The starting design is a 117-residue nanobody (VHH) that has no reliably predicted position on its target, a DUF1476 domain-containing protein from Azospirillum. All structures and binding effects described here are model predictions, and experiments might show otherwise.

Target sequence: MTLFDEREQAFENQFSHDQDLMFRVRVRRDRLAGLWAAGLLGKRGAEAESYARDLVEADVGTAGPHDVMERLSRDLHERGVGLTERQMAKELSRISAEARRQVMAE

Starting nanobody sequence: EVQLVESGGGLVQPGGSLRLSCVGSGRTRLIFFWGWYRQAPGQEPEFLARIGRFGSINYADSVKGRFTISRDLAKSTVYLQMDYLKPEDTAVYYCNAEDLVFGEDAWGQGTQVTVSS

The predicted pose of the binder on its target:
């Protein structure tokens, strides 16, 4: 293995680590948002976890793009949860910040 | 839920090679990390290698340069190529998978690797 080959391999490994980290943050955000929304939808325990897993799986699936925030908004609206768009945005912003904090502390 | 099945263990002479395989079934699209661990009798479990969804790789110092982790995501399979095996590599080898959402671990049943002359 040459020095060039070693440098190229190290760069590819760092890129993969960065992608894995950014993806962990995205998944953590989706998990936290799903659990938060599940609570408002009256879901508990295994049902809440299933909701969060389905949300994450839809976001990471290969079936096509999926807007997590649009799905959360639709589900809450259909159940008559009285959150305004401003309240929703505030909660999701807080959740996004918490997700980054949790992943970076790991 | 994810289920893991390991194969490829056996008896090998010092300096030999083995390739372990671990096939996953169930909700494998949620797996973020695949890993290999080993445990010799009377010892604590030892981390060996881990590969992430986008190909990030970490090795324990004890196996760097001798062991290679790889994966085939389409087949939900992870591999451990073990070269230059030593008697101290004798152990039960376990495949592990951690999901993305709650970090729940799935473990294989283990496959015995014995390195002796």
């Amino acid at each position: 293995m040459t020095l060039f080959d070693e440098r190229e391999q190290a760069f590819e490994n760092q890129f993969s680590h960065d992608q894995d980290l950014m993806f962990r943050v995205r998944v953590r955000r989706d998990r936290l948002a799903g659990l938060w929304a599940a609570g408002l939808l009256g879901k508990r325990g295994a049902e809440a976890e299933s909701y969060a897993r389905d949300l994450v799986e839809a976001d990471v699936g290969t079936a096509g793009p999926h807007d997590v925030m649009e799905r959360l908004s639709r589900d809450l609206h259909e159940r008559g949860v009285g959150l305004t768009e401003r309240q929703m945005a505030k909660e999701l912003s807080r959740i996004s910040a918490e997700a980054r904090r949790q992943v970076m502390a790991e | 839920e994810v289920q893991l099945v390991e194969s490829g263990g056996g008896l090998v002479q010092p300096g030999g090679s083995l390739r372990l395989s671990c096939v996953g079934s169930g909700r494998t699209r949620l797996i973020f990390f695949w890993g290999w661990y080993r445990q010799a009798p009377g010892q604590e479990p030892e981390f060996l290698a881990r590969i992430g969804r986008f190909g990030s790789i970490n090795y324990a110092d004890s196996v760097k340069g001798r062991f290679t982790i790889s994966r085939d995501l389409a087949k939900s399979t992870v591999y451990l190529q073990m070269d230059y095996l030593k008697p101290e590599d004798t152990a039960v080898y376990y495949c592990n998978a951690e999901d993305l959402v709650f970090g729940e671990d799935a473990w294989g049943q283990g496959t015995q690797v014995t390195v002796s002359s």

Residues are numbered sequentially along each chain, not by an antibody scheme. Each candidate is built from and compared with the current lead, initially the starting design.

## Candidate 1

The replacements are R53->H in the binder's CDR2 and F102->V in CDR3, neither original residue having defined contacts. Together they are predicted to be neutral, and the current lead is kept. The candidate also lacks a settled position, so the result says little about either smaller side chain.

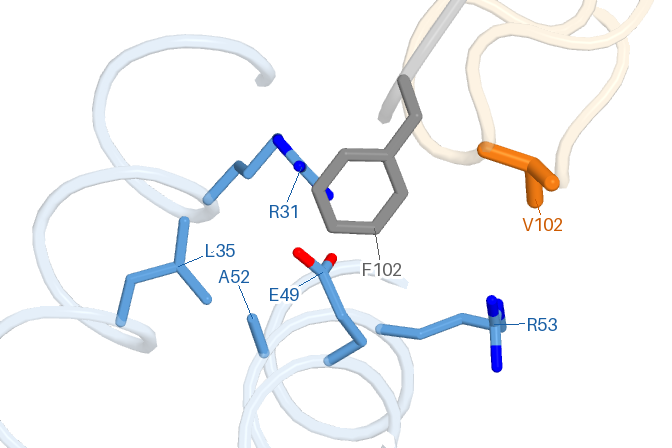
Binder F102->V near target R31, L35, E49, A52 and R53, with the old side chain gray, the new one orange and target residues blue. Only one of the repeated predictions is pictured each time, with dashes for its possible hydrogen bonds; the text counts only contacts that most of the models share.

## Candidate 2

Binder R53->K and F54->I in CDR2 accompany V101->T in CDR3, all at positions with unknown partners. Predicted binding is weaker. The set keeps a positive charge, removes a ring and adds a hydroxyl, but without a dependable complex the loss cannot be traced to any one change.

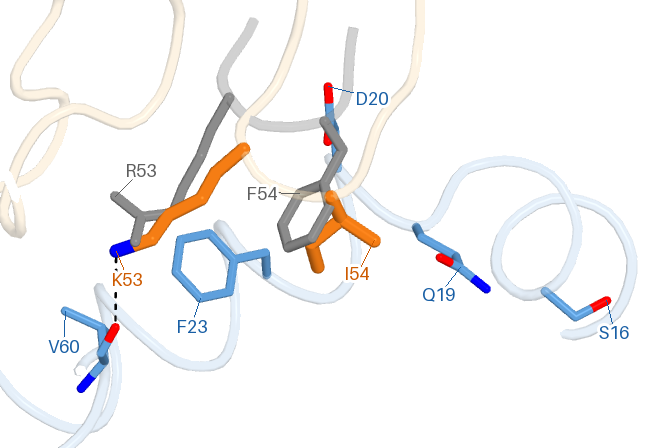
Binder F54->I and R53->K with target S16, Q19, D20, F23 and V60.

## Candidate 3

S56->W puts a bulky indole in place of a small CDR2 serine with no assigned contacts. The modelled interaction is essentially unchanged, and the replacement is not retained. The added aromatic surface leaves the nanobody's placement unresolved.

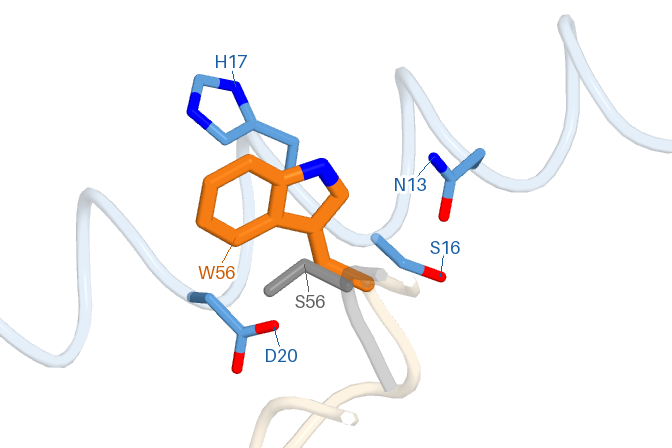
Binder S56->W beside target N13, S16, H17 and D20.

## Candidate 4

In CDR1, L30->E exchanges a leucine of uncertain surroundings for an acid. This candidate is predicted to bind more weakly. Lost hydrophobic surface or added charge could be responsible, although no reliable contacts support either inference.

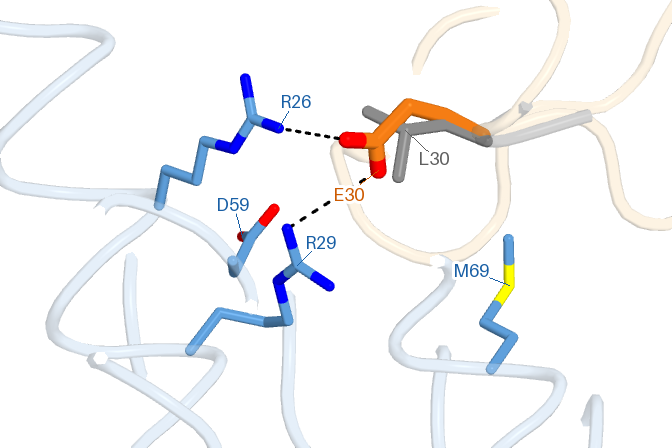
Binder L30->E, with the old binder laid onto the new pose, near target R26, R29, D59 and M69.

## Candidate 5

Two tyrosines enter the binder through R27->Y in CDR1 and N58->Y in CDR2, where the original contacts are undefined. The pair is predicted to be deleterious. No clear binding mode emerges, and this candidate alone cannot separate the two effects.

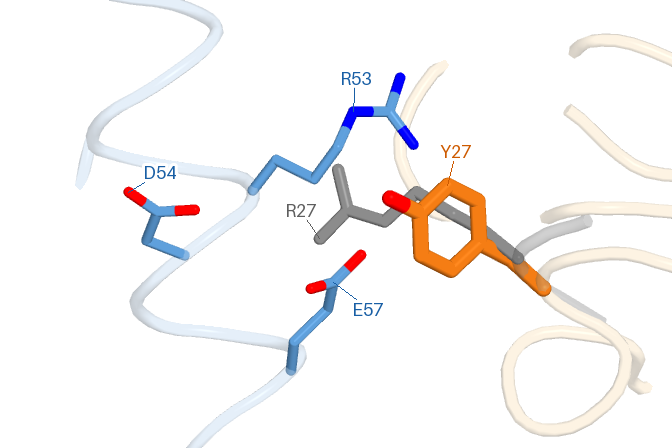
Binder R27->Y with target R53, D54 and E57.

## Candidate 6

Binder R27->Y now appears alone, removing a positive charge with no established partner. The modelled interaction gets weaker, so this replacement may account for some or all of the preceding loss. Arginine seems to offer something that tyrosine lacks, possibly its charge, but the geometry remains uncertain.

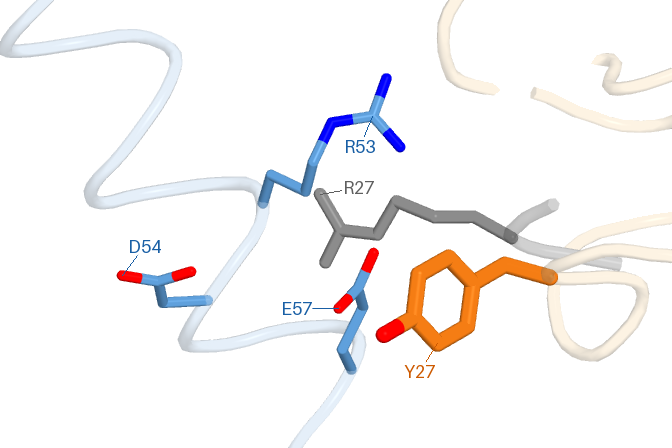
The single binder replacement R27->Y near target R53, D54 and E57.

## Candidate 7

F54->L and I57->T alter two hydrophobic CDR2 residues whose contacts cannot be assigned. Predicted binding is weaker than for the current lead. The complex is too poorly defined to show whether the leucine, the more polar threonine or both are responsible.

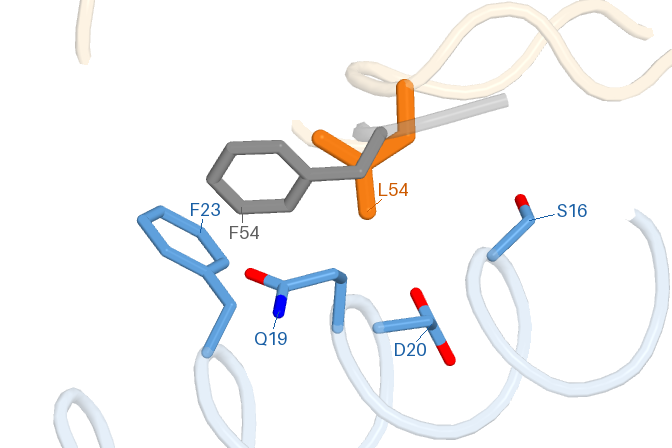
Binder F54->L with target S16, Q19, D20 and F23.

## Candidate 8

Binder F54->L is made by itself, trading a flat ring with unknown partners for a branched aliphatic group. The replacement is predicted to be deleterious. Leucine thus carries a cost in this background even without I57->T, though there are no trustworthy contacts to explain why.

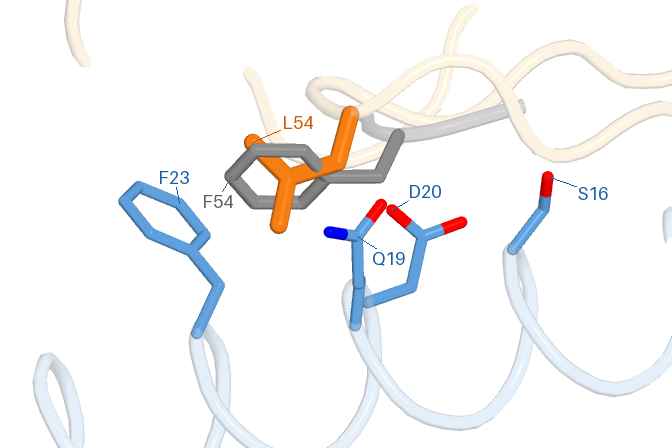
The single binder replacement F54->L beside target S16, Q19, D20 and F23.

## Candidate 9

R27->D reverses a charge in CDR1, while G52->K and G55->V add side chains to CDR2; none of the original residues has defined contacts. The candidate is predicted to bind more weakly, and its position is unresolved. Charge reversal, crowding and reduced loop flexibility are all possible causes.

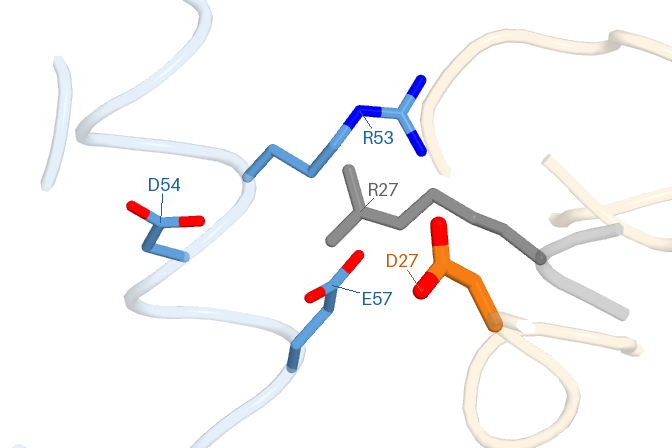
Binder R27->D near target R53, D54 and E57.

## Candidate 10

G52->S adds a small hydroxyl-bearing side chain at a CDR2 glycine with no known partner. Predicted binding is much stronger, and this candidate becomes the current lead.

The nanobody now adopts a well-defined position, with its S52 hydrogen bonding to D20 on a target helix. The same aspartate forms hydrogen bonds with binder S56 and the backbone of binder F54. Serine probably completes a cluster of donors around the carboxylate while being small enough to fit, which would help anchor the loop.

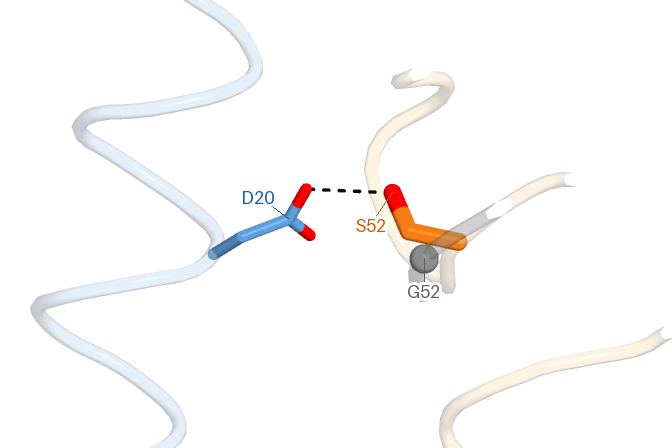
Binder G52->S with target D20.

## Candidate 11

The binder receives R29->Y, F32->L and S56->Y. In the current lead, R29 rests against target G61, F32 lies across target D20, F23 and R24, and S56 hydrogen bonds to target D20.

The modelled interaction gets weaker, and the nanobody can no longer be placed reliably. Loss of the F32 ring or disturbance of the donors around target D20 could contribute, but the three effects are not separated.

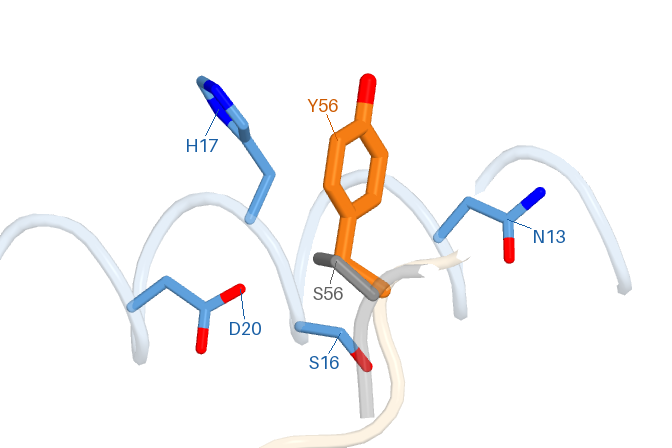
Binder S56->Y near target N13, S16, H17 and D20.

## Candidate 12

R27->D is combined with F54->R and G55->L. Binder R27 forms salt bridges with target D54 and E57 while lying against the like-charged target R53. Binder F54 contacts target Q19, D20 and F23 and makes backbone hydrogen bonds to S16 and D20; binder G55 only grazes target S16.

Predicted binding is much weaker, and the defined binding mode disappears. An aspartate at binder position 27 would face two target acids, making repulsion a plausible cause, although the CDR2 replacements may also unsettle that loop.

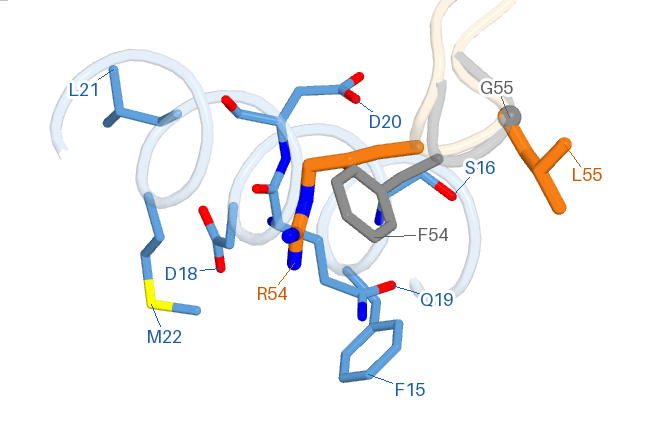
Binder F54->R and G55->L, laid onto the earlier design's pose, with target F15, S16, D18, Q19, D20, L21 and M22.

## Candidate 13

F54->Y and L100->Y place tyrosines in CDR2 and CDR3. Beforehand, binder F54 lies against target Q19, D20 and F23, whereas binder L100 touches only target R24. The candidate is predicted to bind more tightly, and both replacements pass into the current lead.

Binder Y54 preserves the earlier contacts, including the backbone hydrogen bonds, and adds packing against target S16. Binder Y100 reaches target R24, V27, R28 and E106, hydrogen bonding to the last two. Elsewhere, binder R29 gains contact with target E57 and a hydrogen bond to its backbone, and binder V101 meets target R28. Tyrosine appears suited to position 100 because its ring can cover nonpolar surface while its hydroxyl engages charged groups, but neither replacement is tested alone.

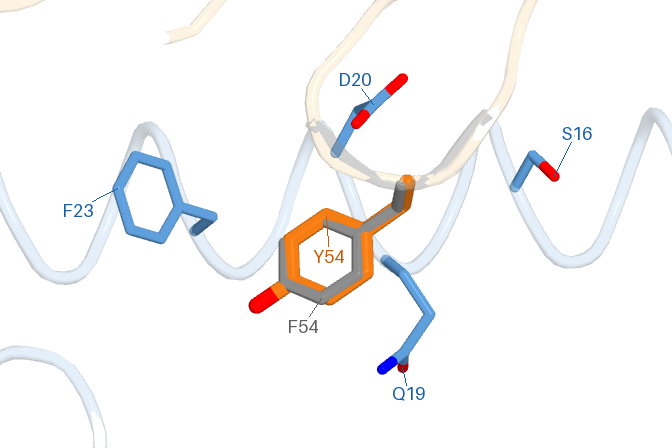
Binder F54->Y with target S16, Q19, D20 and F23.

## Candidate 14

W34->M, N58->K and E104->Q change one residue in each CDR. Binder W34 and N58 have no persistent target contacts, while E104 forms a salt bridge with target R53. The combination is predicted to be beneficial, and all three replacements are carried forward in the current lead.

Binder M34 and K58 likewise lack steady contacts, Q104 only brushes target R53, and binder R29 loses its packing against target E57 and V60. These contacts do not explain the gain. An indirect effect on loop shape or overall charge is possible.

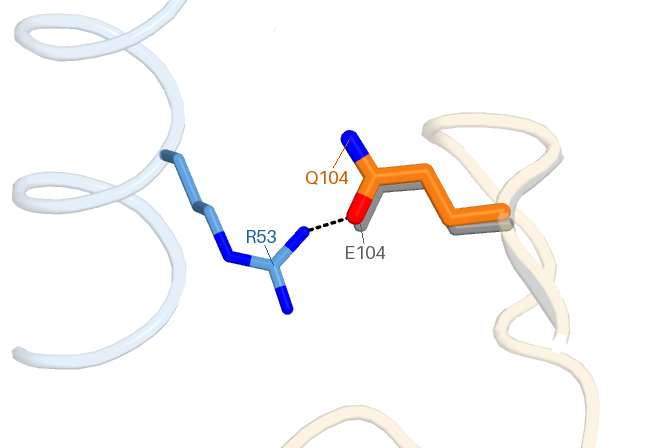
Binder E104->Q beside target R53.

## Candidate 15

Y54->G removes the binder side chain that lies against target Q19, D20 and F23. Predicted binding is about the same, and the current lead keeps its tyrosine.

Glycine gives up the packing but retains the backbone hydrogen bonds to target S16 and D20, suggesting that the main chain matters more here than the ring. The earlier cost of leucine may therefore reflect its particular shape, or the different background, more than a need for an aromatic residue.

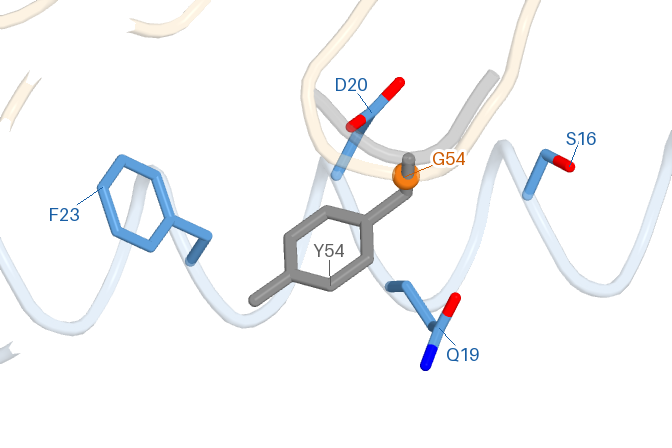
Binder Y54->G with target S16, Q19, D20 and F23.

## Candidate 16

The binder replacements are R53->L, Y100->D and V101->W. Binder R53 contacts target F23, Y100 spans target R24, V27, R28 and E106, and V101 sits against target V27, R28 and R31.

The modelled interaction gets far weaker, and no dependable placement remains. Aspartate is probably too short to reproduce the tyrosine's contacts, and tryptophan may crowd the space occupied by valine. A contribution from R53->L cannot be excluded.

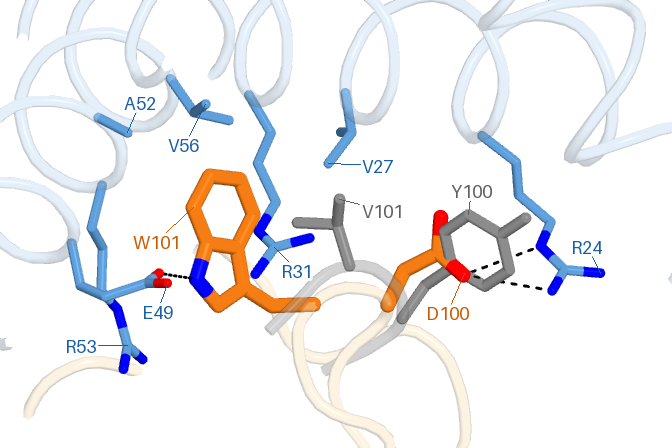
Binder Y100->D and V101->W among target R24, V27, R31, E49, A52, R53 and V56.

## Candidate 17

R29->L in CDR1 accompanies Y54->Q and G55->Q in CDR2. Binder R29 touches target G61, Y54 covers target Q19, D20 and F23, and G55 makes marginal contact with target S16. This candidate is predicted to bind much more weakly.

Binder L29 contacts target E57 and G61. Binder Q54 keeps the backbone hydrogen bonds and meets target S16, Q19 and D20 but not F23, while Q55 has no stable partner. Since glycine at position 54 also loses target F23 without a clear penalty, that contact is unlikely to explain the drop. Strain from replacing G55 or loss of the R29 charge is possible but unproven.

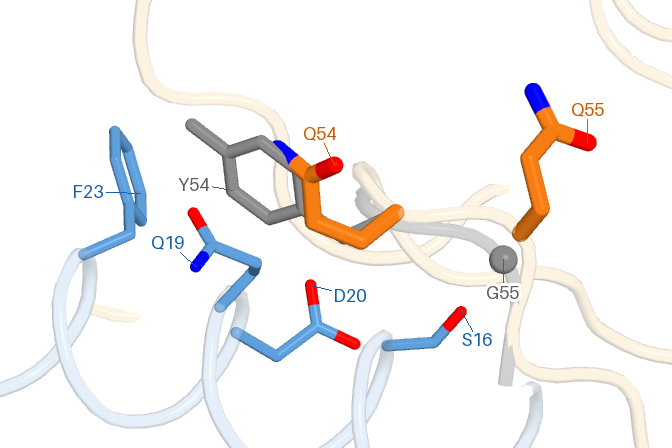
Binder Y54->Q and G55->Q near target S16, Q19, D20 and F23.

## Candidate 18

G55->Y and V101->F introduce two aromatic rings. In the current lead, binder G55 skims target S16, and V101 fits against target V27, R28 and R31. Predicted binding is weaker, so neither replacement is kept.

Binder Y55 still scarcely reaches target S16. Binder F101 retains only target V27, and the neighboring Y100 loses its packing against target V27 and E106. The larger residue at position 101 may push CDR3 out of place, though an effect of G55->Y remains possible.

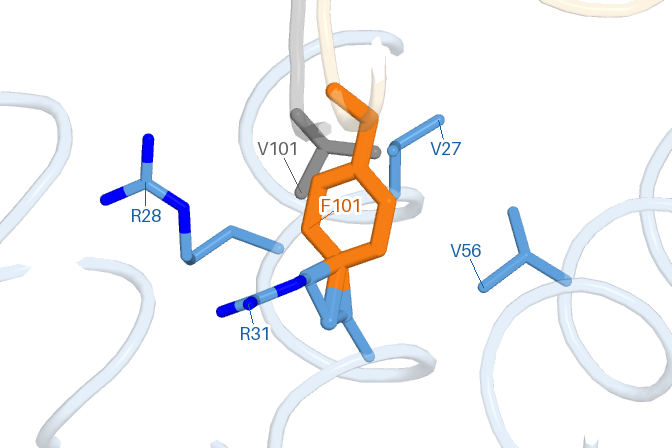
Binder V101->F with target V27, R28, R31 and V56.

## The resulting design and its interface

Candidate 14 is the best design overall, with much stronger predicted binding than the starting nanobody and a confidently modelled interface. It carries W34->M, G52->S, F54->Y, N58->K, L100->Y and E104->Q.

Final nanobody sequence: EVQLVESGGGLVQPGGSLRLSCVGSGRTRLIFFMGWYRQAPGQEPEFLARISRYGSIKYADSVKGRFTISRDLAKSTVYLQMDYLKPEDTAVYYCNAEDYVFGQDAWGQGTQVTVSS

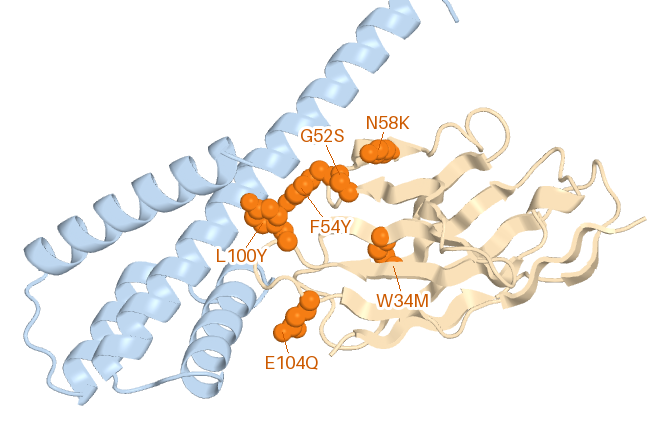
The whole final complex, with the target pale blue, the binder pale orange and side chains that differ from the start shown as orange spheres.

The predictions favor a binder that surrounds target D20 with hydrogen-bond donors, here S52, S56 and the backbone at position 54. Serine at 52 is the only replacement shown to improve predicted binding by itself. Binder F32 and R53 add packing against the nearby target F23, whereas the ring at position 54 appears dispensable.

In CDR3, the favored arrangement has a tyrosine at 100 reaching target R28 and E106, a compact hydrophobic residue at 101 against target V27, R28 and R31, and F102 against target R31, A52, R53 and V56. Binder D99 pairs with target R53, but a second salt bridge from position 104 is not required. In CDR1, the predictions favor a positive residue at 27 facing target D54 and E57, and a hydrophobic residue at 30 against target V56, E57 and V60.

The clearest binder replacements to avoid are R27->Y, L30->E and F54->L, each predicted to weaken binding of the starting design on its own. The predictions also disfavor acids at 27 or 100, large aromatic residues at 101 and bulky substitutes for G55, although that evidence comes only from combined replacements.